# Shaping an antibody against a glyoxalase-like protein

An aspartate near the end of a helix marks this site on a glyoxalase-like domain-containing protein from Bacillota. Beside it lie a histidine, hydrophobic side chains and a loop. The binder is an antibody Fv.

Target: MTKIIKLFKFGGKIMSETKNDKDFSIRICSIVIDCKDANTLADFYANLLGWQKHADNPEWISVRKPGIYPFLLFQEEAYYKAPVWPDTPNEQQKSIHFDFAVSDVKKAIHHAIDCGATVAPVQFSEDWTVMIDPAGHPFCICQG

Starting design: VH: EVQLVESGGGLIQPGGSLRLSCAASGLTEGLIRMSWVRQAPGKGLEWVSVIVTDRLANYADSVKGRFTISRDNSKNTLYLQMNSLRAEDTAVYYCARLYREEESWGQGTLVTVSS VL: DIQMTQSPSSLSASVGDRVTITCQASQDIGFLLNWYQQKPGKAPKLLIYDIDNLQTGVPSRFSGSGSGTDFTFTISSLQPEDIATYYCQQDLSPEGTFGQGTRLEIK

Predicted starting complex, target first:
Amino acid sequence: MTKIIKLFKFGGKIMSETKNDKDFSIRICSIVIDCKDANTLADFYANLLGWQKHADNPEWISVRKPGIYPFLLFQEEAYYKAPVWPDTPNEQQKSIHFDFAVSDVKKAIHHAIDCGATVAPVQFSEDWTVMIDPAGHPFCICQG
Amino acid sequence: EVQLVESGGGLIQPGGSLRLSCAASGLTEGLIRMSWVRQAPGKGLEWVSVIVTDRLANYADSVKGRFTISRDNSKNTLYLQMNSLRAEDTAVYYCARLYREEESWGQGTLVTVSS
Amino acid sequence: DIQMTQSPSSLSASVGDRVTITCQASQDIGFLLNWYQQKPGKAPKLLIYDIDNLQTGVPSRFSGSGSGTDFTFTISSLQPEDIATYYCQQDLSPEGTFGQGTRLEIK
């Protein structure tokens, strides 16, 4: 099926219209991560990913790699409470988390620890490893 | 060939202060995940403190509030500021890099706290 | 906090003996267990990382095994230069904690 539709002037034949996209576009430009100390958490993710930290404004701290979206934003919250792992009734619940696909799981776990993460004390799968970042957010390392 | 050399140990009275230094060379990624580990005479190894970044450090409960780990990346030097010293802080203090296969230890520096 | 308990606290053995030291963690630590050797008057030295991987330059008579909470360090044929104290260490976080140590002496 050709996607090239130019003119409705072709005789009585209306060319079939294949639309591969909507009439507008959506993309994720950033993910905002709540924390108590944005500089400390941004350092962790910049070191983990090998991305650049942008901290010119202490109230607007990001971690980015040129040309790669989304980038990470770190937002200090006055009432931030770290999630409790594992899920426990009436305690602060986790929410959105990262899954990081890696080429070598053991090396990636060591790298994350060297950057400041902790292996979560309770694990539920052999297919991924739950880590805790310096702000208390759980995230997963899995084989890519 | 990572090399770590501690200095600053000595004899001090209870309540006193001391600052230990650890000069590092041969590091490939700087002073990331640097630790102090101590060993009281005739006893085992006890983790004291770790610094991961200038803003991310942690301490054993026994020294929390009294000891401060820091680093000067321009001098490749790790520090441990020890305040309010107690007799039970008497130990050989090791500077250690416990970083994957770049593991390294200094020779240790003796701190003796006695009245 | 993760407690690491070693057994025995000390032992004597003859040259050529098989020596076994155990380490028990208070919770599941996965594969994140290391073994250190400390010779008298010297700094500790990493021998085995991640349960069973020998550090470069470590003789093949040293080995490690185990999983979860129970780990074993073995010297297959004890040599005079193996006189040392041996420590296990958990490595789940940048802090890491050590077992209390096992002093090994030659008869």

The structures are predicted, and every binding outcome is computed from them rather than measured. HC and LC mark the binder's heavy- and light-chain residues, numbered sequentially along each chain; unmarked residues are the target's. Each step starts from the reference, the best design so far.

## Step 1

Q: HC Arg33 forms a salt bridge with Asp114, and LC Phe31 rests against Lys106 and Ile109. Would you expect serine and leucine in their respective places to loosen the predicted hold?

A: Yes, greatly. No reliable pose emerges. Losing the charge pair and the aromatic surface could both contribute.

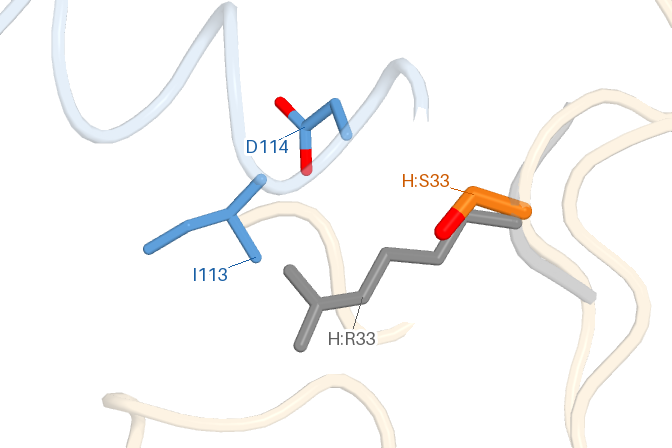
Serine (orange) in place of HC Arg33 (gray), overlaid on the earlier pose, with target Ile113 and Asp114 (blue). Only one of the repeated predictions is pictured each time, with dashes for its possible hydrogen bonds; the text counts only contacts that most of the models share.

## Step 2

Q: HC Thr53 grazes Asp43 and Asn47, while HC Arg55 meets Asn39 and Thr40 near the like-charged Lys53. If I introduce isoleucine and tyrosine, respectively, does predicted binding go down?

A: Yes, sharply. The binder cannot be placed with confidence; perhaps this polar patch accommodates bulky hydrophobic groups poorly.

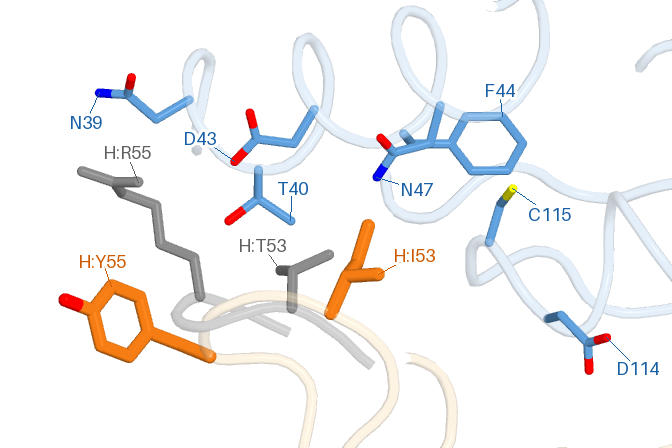
Isoleucine in place of HC Thr53 and tyrosine in place of HC Arg55, with Thr40, Asp43 and Asn47.

## Step 3

Q: LC Asp50 hydrogen-bonds to His110. With glutamate in its place, and proline in place of HC Arg55 beside Thr40, is the modelled binder stronger or weaker?

A: Far weaker, and its pose is uncertain. Glutamate may overreach the histidine, or proline may constrain its loop.

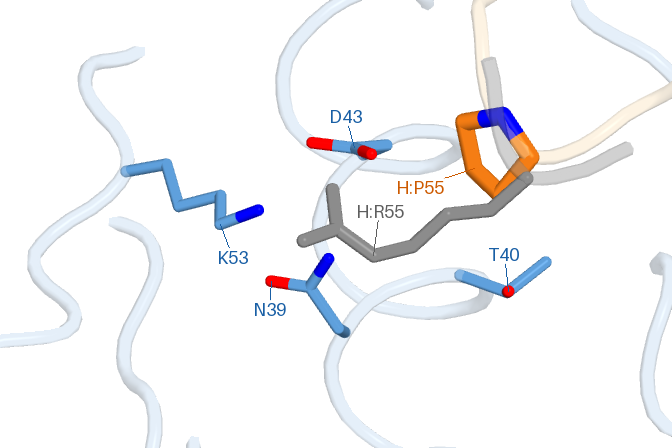
Proline in place of HC Arg55, with Asn39, Thr40, Asp43 and Lys53.

## Step 4

Q: HC Arg33 pairs with Asp114, and HC Arg100 lies against His110. Do lysine and leucine, respectively, render the binder less effective in the prediction?

A: Yes, much less, with no dependable pose. Keeping a positive charge at HC 33 is not enough here, though either lost arginine could be responsible.

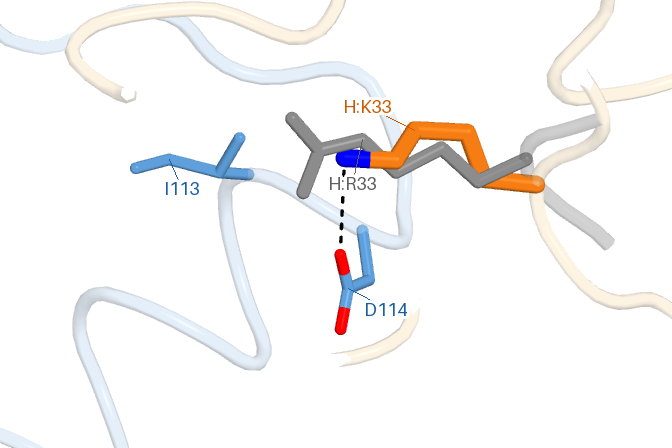
Lysine in place of HC Arg33, with Ile113 and Asp114.

## Step 5

Q: LC Gly30 has no lasting contact, and LC Ser93 touches Thr118. What is your verdict on phenylalanine and glycine in their respective places: help, hindrance or neither?

A: A help to predicted binding, and both changes enter the reference. LC Phe30 reaches Val119 and Gln123, while LC Gly93 only skims the target. The newly covered surface may outweigh the contacts lost by LC Leu32 (Ile109) and LC Pro94 (Ile113, Gly116).

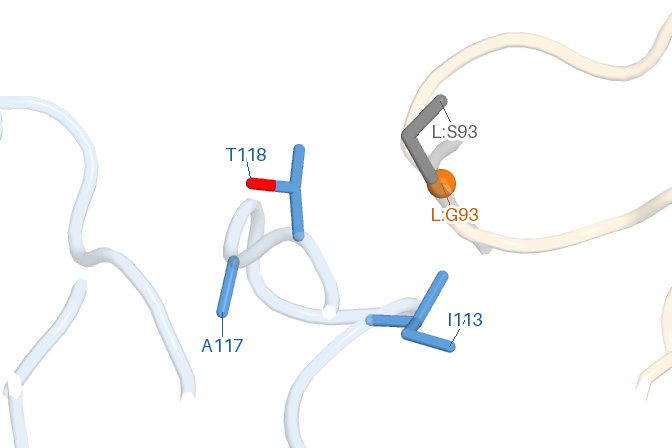
Glycine in place of LC Ser93, with Ile113, Ala117 and Thr118.

## Step 6

Q: LC Phe30 covers Val119 and Gln123, and LC Leu32 meets Ile113 and Val119. Would you expect leucine and proline, respectively, to loosen the modelled hold?

A: Yes, severely, leaving no trustworthy pose. Both changes plausibly erode the hydrophobic cover over Val119.

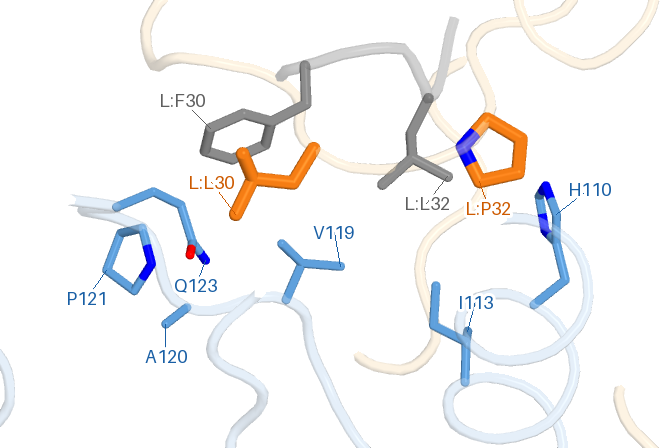
Leucine in place of LC Phe30 and proline in place of LC Leu32, overlaid on the earlier pose, with Ile113, Val119 and Gln123.

## Step 7

Q: At the same patch, if I put leucine in place of LC Phe30 and phenylalanine in place of LC Leu32, does computed binding go down?

A: Yes, steeply, and the pose is again unreliable. The side chains merely trade places, suggesting that shape matters beyond overall hydrophobicity.

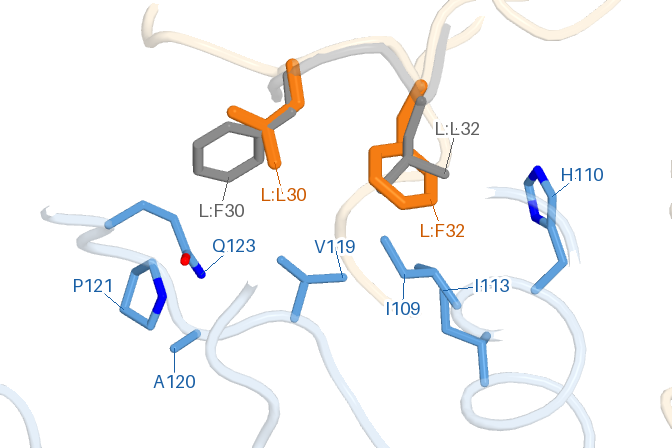
Leucine in place of LC Phe30 and phenylalanine in place of LC Leu32, with Ile113, Val119 and Gln123.

## Step 8

Q: HC Arg55, still against Asn39 and Thr40, now also pairs with Asp43; HC Tyr99 touches Asp114. With proline and phenylalanine, respectively, is the variant predicted to bind more strongly or more weakly?

A: More weakly. HC Phe99 keeps the Asp114 contact and HC Val52 gains Gly116, but HC Pro55 only brushes Asp37 and Thr40. Giving up polar groups without replacement may be the cost.

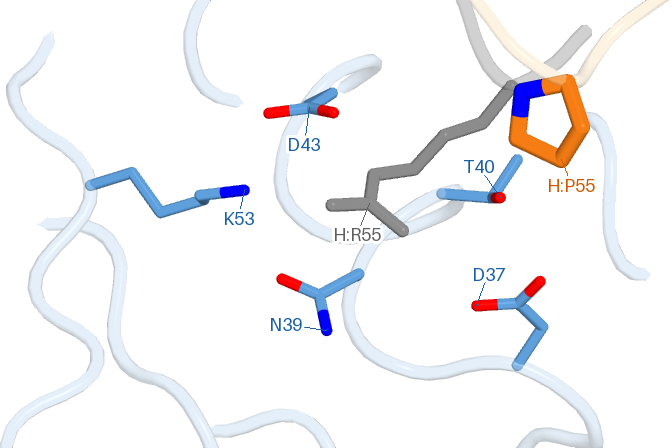
Proline in place of HC Arg55, with Asp37, Thr40 and Asp43.

## Step 9

Q: HC Arg33 pairs with Asp114, while LC Pro94 skims Ala117 and Thr118. Do glutamine and valine, respectively, make modelled binding less effective?

A: Yes. HC Gln33 touches Asp114 and hydrogen-bonds to the Ile113 backbone, LC Val94 meets Gly116, and HC Arg55 leaves Thr40. The new contacts probably cannot repay the lost salt bridge.

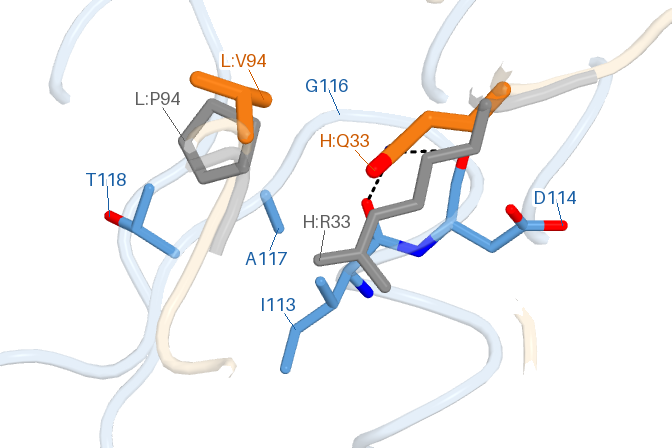
Glutamine in place of HC Arg33 and valine in place of LC Pro94, with Ile113, Asp114 and Gly116.

## Step 10

Q: HC Arg55 contacts Asn39, Thr40 and Asp43, and HC Tyr99 leans on Asp114. Are threonine and glutamine in their respective places a help, a hindrance or neither?

A: A predicted help, and both are carried forward. HC Thr55 hydrogen-bonds to Thr40 and presumably relieves repulsion from Lys53. HC Gln99 only grazes Asp114, perhaps making room for the salt bridge that HC Arg100 now forms there. HC Val52 also gains Gly116, and LC Phe31 gains His110.

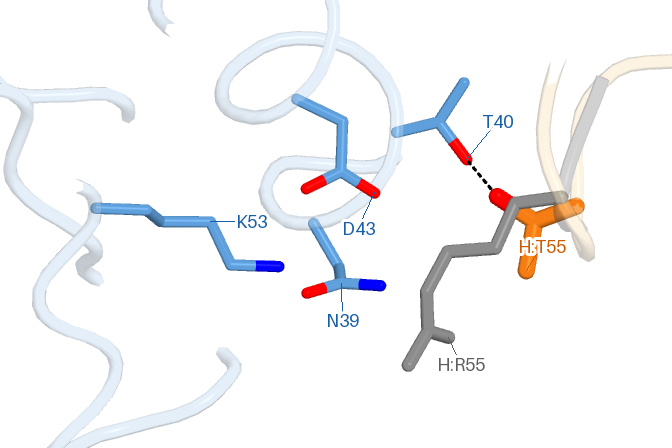
Threonine in place of HC Arg55, with Thr40, Asp43 and Lys53.

## Step 11

Q: HC Thr53 brushes Asp43 and Asn47; HC Glu102 has no stable target contact. Would you expect glycine and isoleucine, respectively, to loosen the computed hold?

A: No, it tightens, and this becomes the reference. Neither new residue steadily touches the target, but HC Ile32 now meets Asn47. The benefit may come indirectly, from loops settling differently.

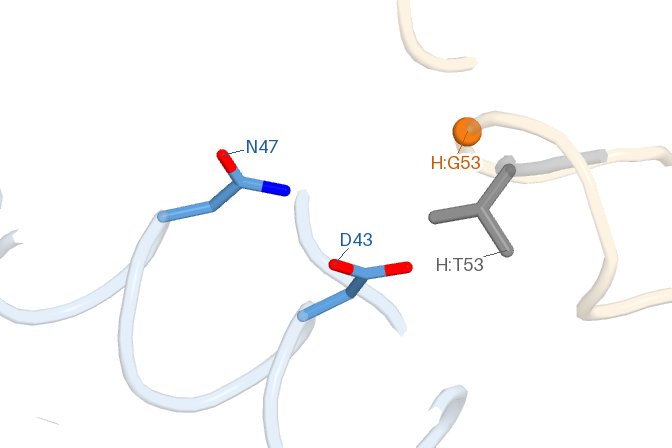
Glycine in place of HC Thr53, with Asp43 and Asn47.

## Step 12

Q: HC Val52 sits against Cys115 and Gly116, while HC Arg100 hydrogen-bonds to His110 and pairs with Asp114. If I introduce isoleucine and glycine, respectively, does predicted binding go down?

A: Yes, it drops. HC Ile52 keeps the same partners, but HC Gly100 hardly reaches His110. Losing arginine's polar bonds probably contributes.

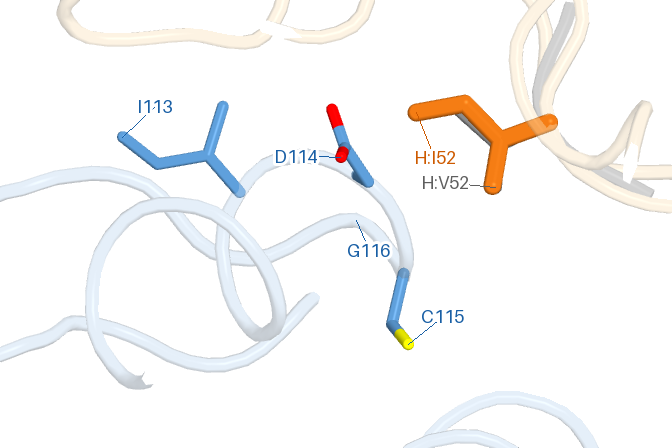
Isoleucine in place of HC Val52, with Cys115 and Gly116.

## Step 13

Q: HC Leu56 touches Thr40, Gly116 and Pro134, and LC Asp50 hydrogen-bonds to His110. With tyrosine and asparagine, respectively, is the modelled binder stronger or weaker?

A: Neither; it is about on par, so the reference stays. HC Tyr56 keeps Thr40 and Pro134, and HC Thr55 shifts its hydrogen bond to Asp43. LC Asn50 still bonds to His110, suggesting that this contact needs no negative charge.

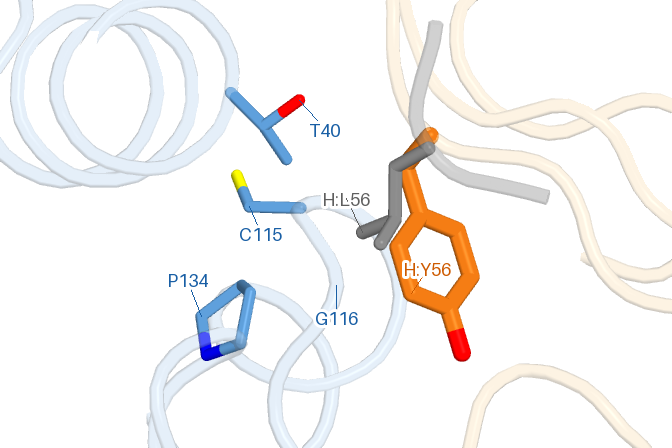
Tyrosine in place of HC Leu56, with Thr40, Gly116 and Pro134.

## Step 14

Q: HC Arg100 engages His110 and Asp114, while LC Asp91 skims His110 and Ile113. Does glycine in place of each render predicted binding less effective?

A: Yes, far less. Both glycines only brush the target. HC Arg33 trades its Asp114 salt bridge for a hydrogen bond to the Ile113 backbone, HC Leu56 loses Gly116, and LC Leu32 loses Val119. Leaving Asp114 without a charge partner is a likely cause.

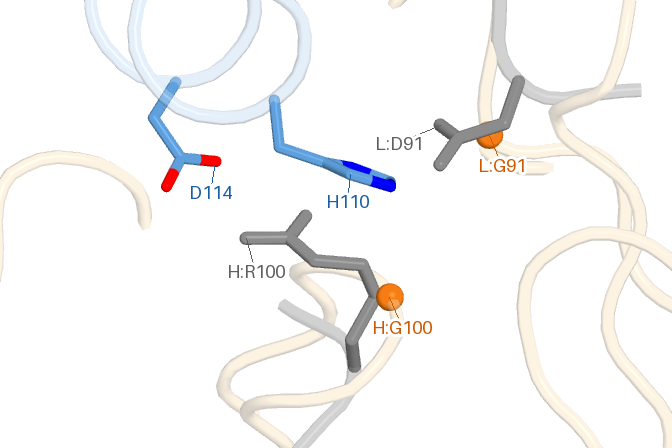
Glycine in place of both HC Arg100 and LC Asp91, with His110 and Asp114.

## Step 15

Q: LC Asn53 makes no lasting contact, and LC Asp91 grazes His110 and Ile113. What is your verdict on serine and glycine, respectively: help, hindrance or neither?

A: A hindrance to computed binding. LC Ser53 finds no steady partner, and LC Gly91 skims Ile113. The contacts do not explain the decline.

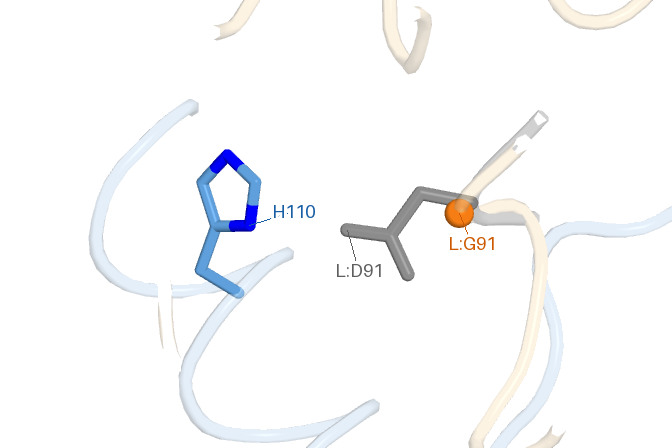
Glycine in place of LC Asp91, with His110.

## Step 16

Q: HC Val52 meets Cys115 and Gly116, while LC Ile51 lacks a steady target contact. Would you expect isoleucine and threonine, respectively, to loosen the predicted hold?

A: Yes, it loosens. HC Ile52 keeps only Cys115, HC Leu56 loses Gly116, HC Ile32 leaves Asn47, and HC Thr55 bonds to Asp43 instead of Thr40. Extra bulk at HC 52 may displace its neighbours, which would fit step 12, but that change is never tested alone.

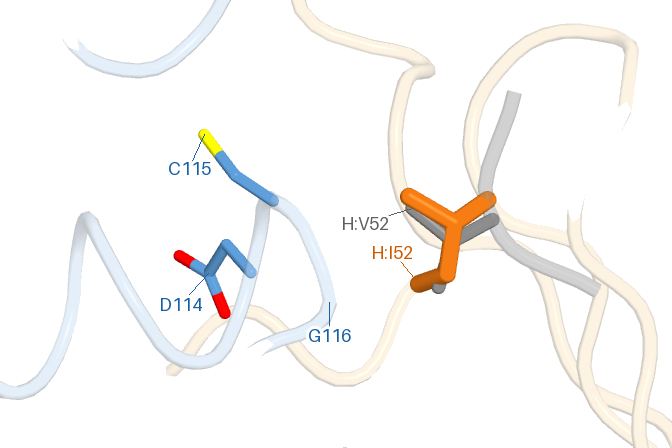
Isoleucine in place of HC Val52, with Asp114, Cys115 and Gly116.

## What this target wants

The best design comes from step 11 and retains the changes of steps 5 and 10. Its predicted binding is far better than the start's, with a confidently modelled interface.

Final design: VH: EVQLVESGGGLIQPGGSLRLSCAASGLTEGLIRMSWVRQAPGKGLEWVSVIVGDTLANYADSVKGRFTISRDNSKNTLYLQMNSLRAEDTAVYYCARLQREIESWGQGTLVTVSS VL: DIQMTQSPSSLSASVGDRVTITCQASQDIFFLLNWYQQKPGKAPKLLIYDIDNLQTGVPSRFSGSGSGTDFTFTISSLQPEDIATYYCQQDLGPEGTFGQGTRLEIK

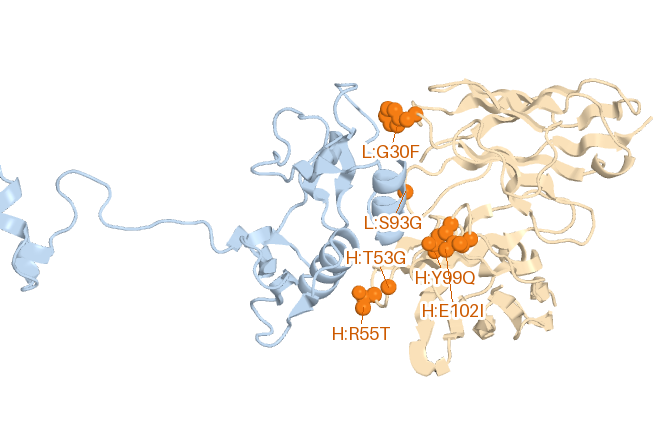
The final complex, target pale blue and binder pale orange, with side chains that differ from the start as orange spheres.

The predictions favor arginines at HC 33 and HC 100 around Asp114, and a short hydrogen-bonding residue at LC 50 for His110. They favor hydrophobic cover from LC Phe30, LC Phe31 and LC Leu32 across Ile109, Ile113 and Val119, beside the backbone hydrogen bond from LC Leu92 to Val119. Near Thr40 and Gly116, they favor small, neutral, polar HC Thr55 with HC Gly53, flanked by hydrophobic HC Val52 and HC Leu56, where tyrosine also seems tolerated.

They argue against replacing either arginine, rearranging the light-chain hydrophobic patch, enlarging HC Val52, putting proline or tyrosine at HC 55, or putting glycine at LC 91. Because the changes come in pairs, each single-position preference remains an inference.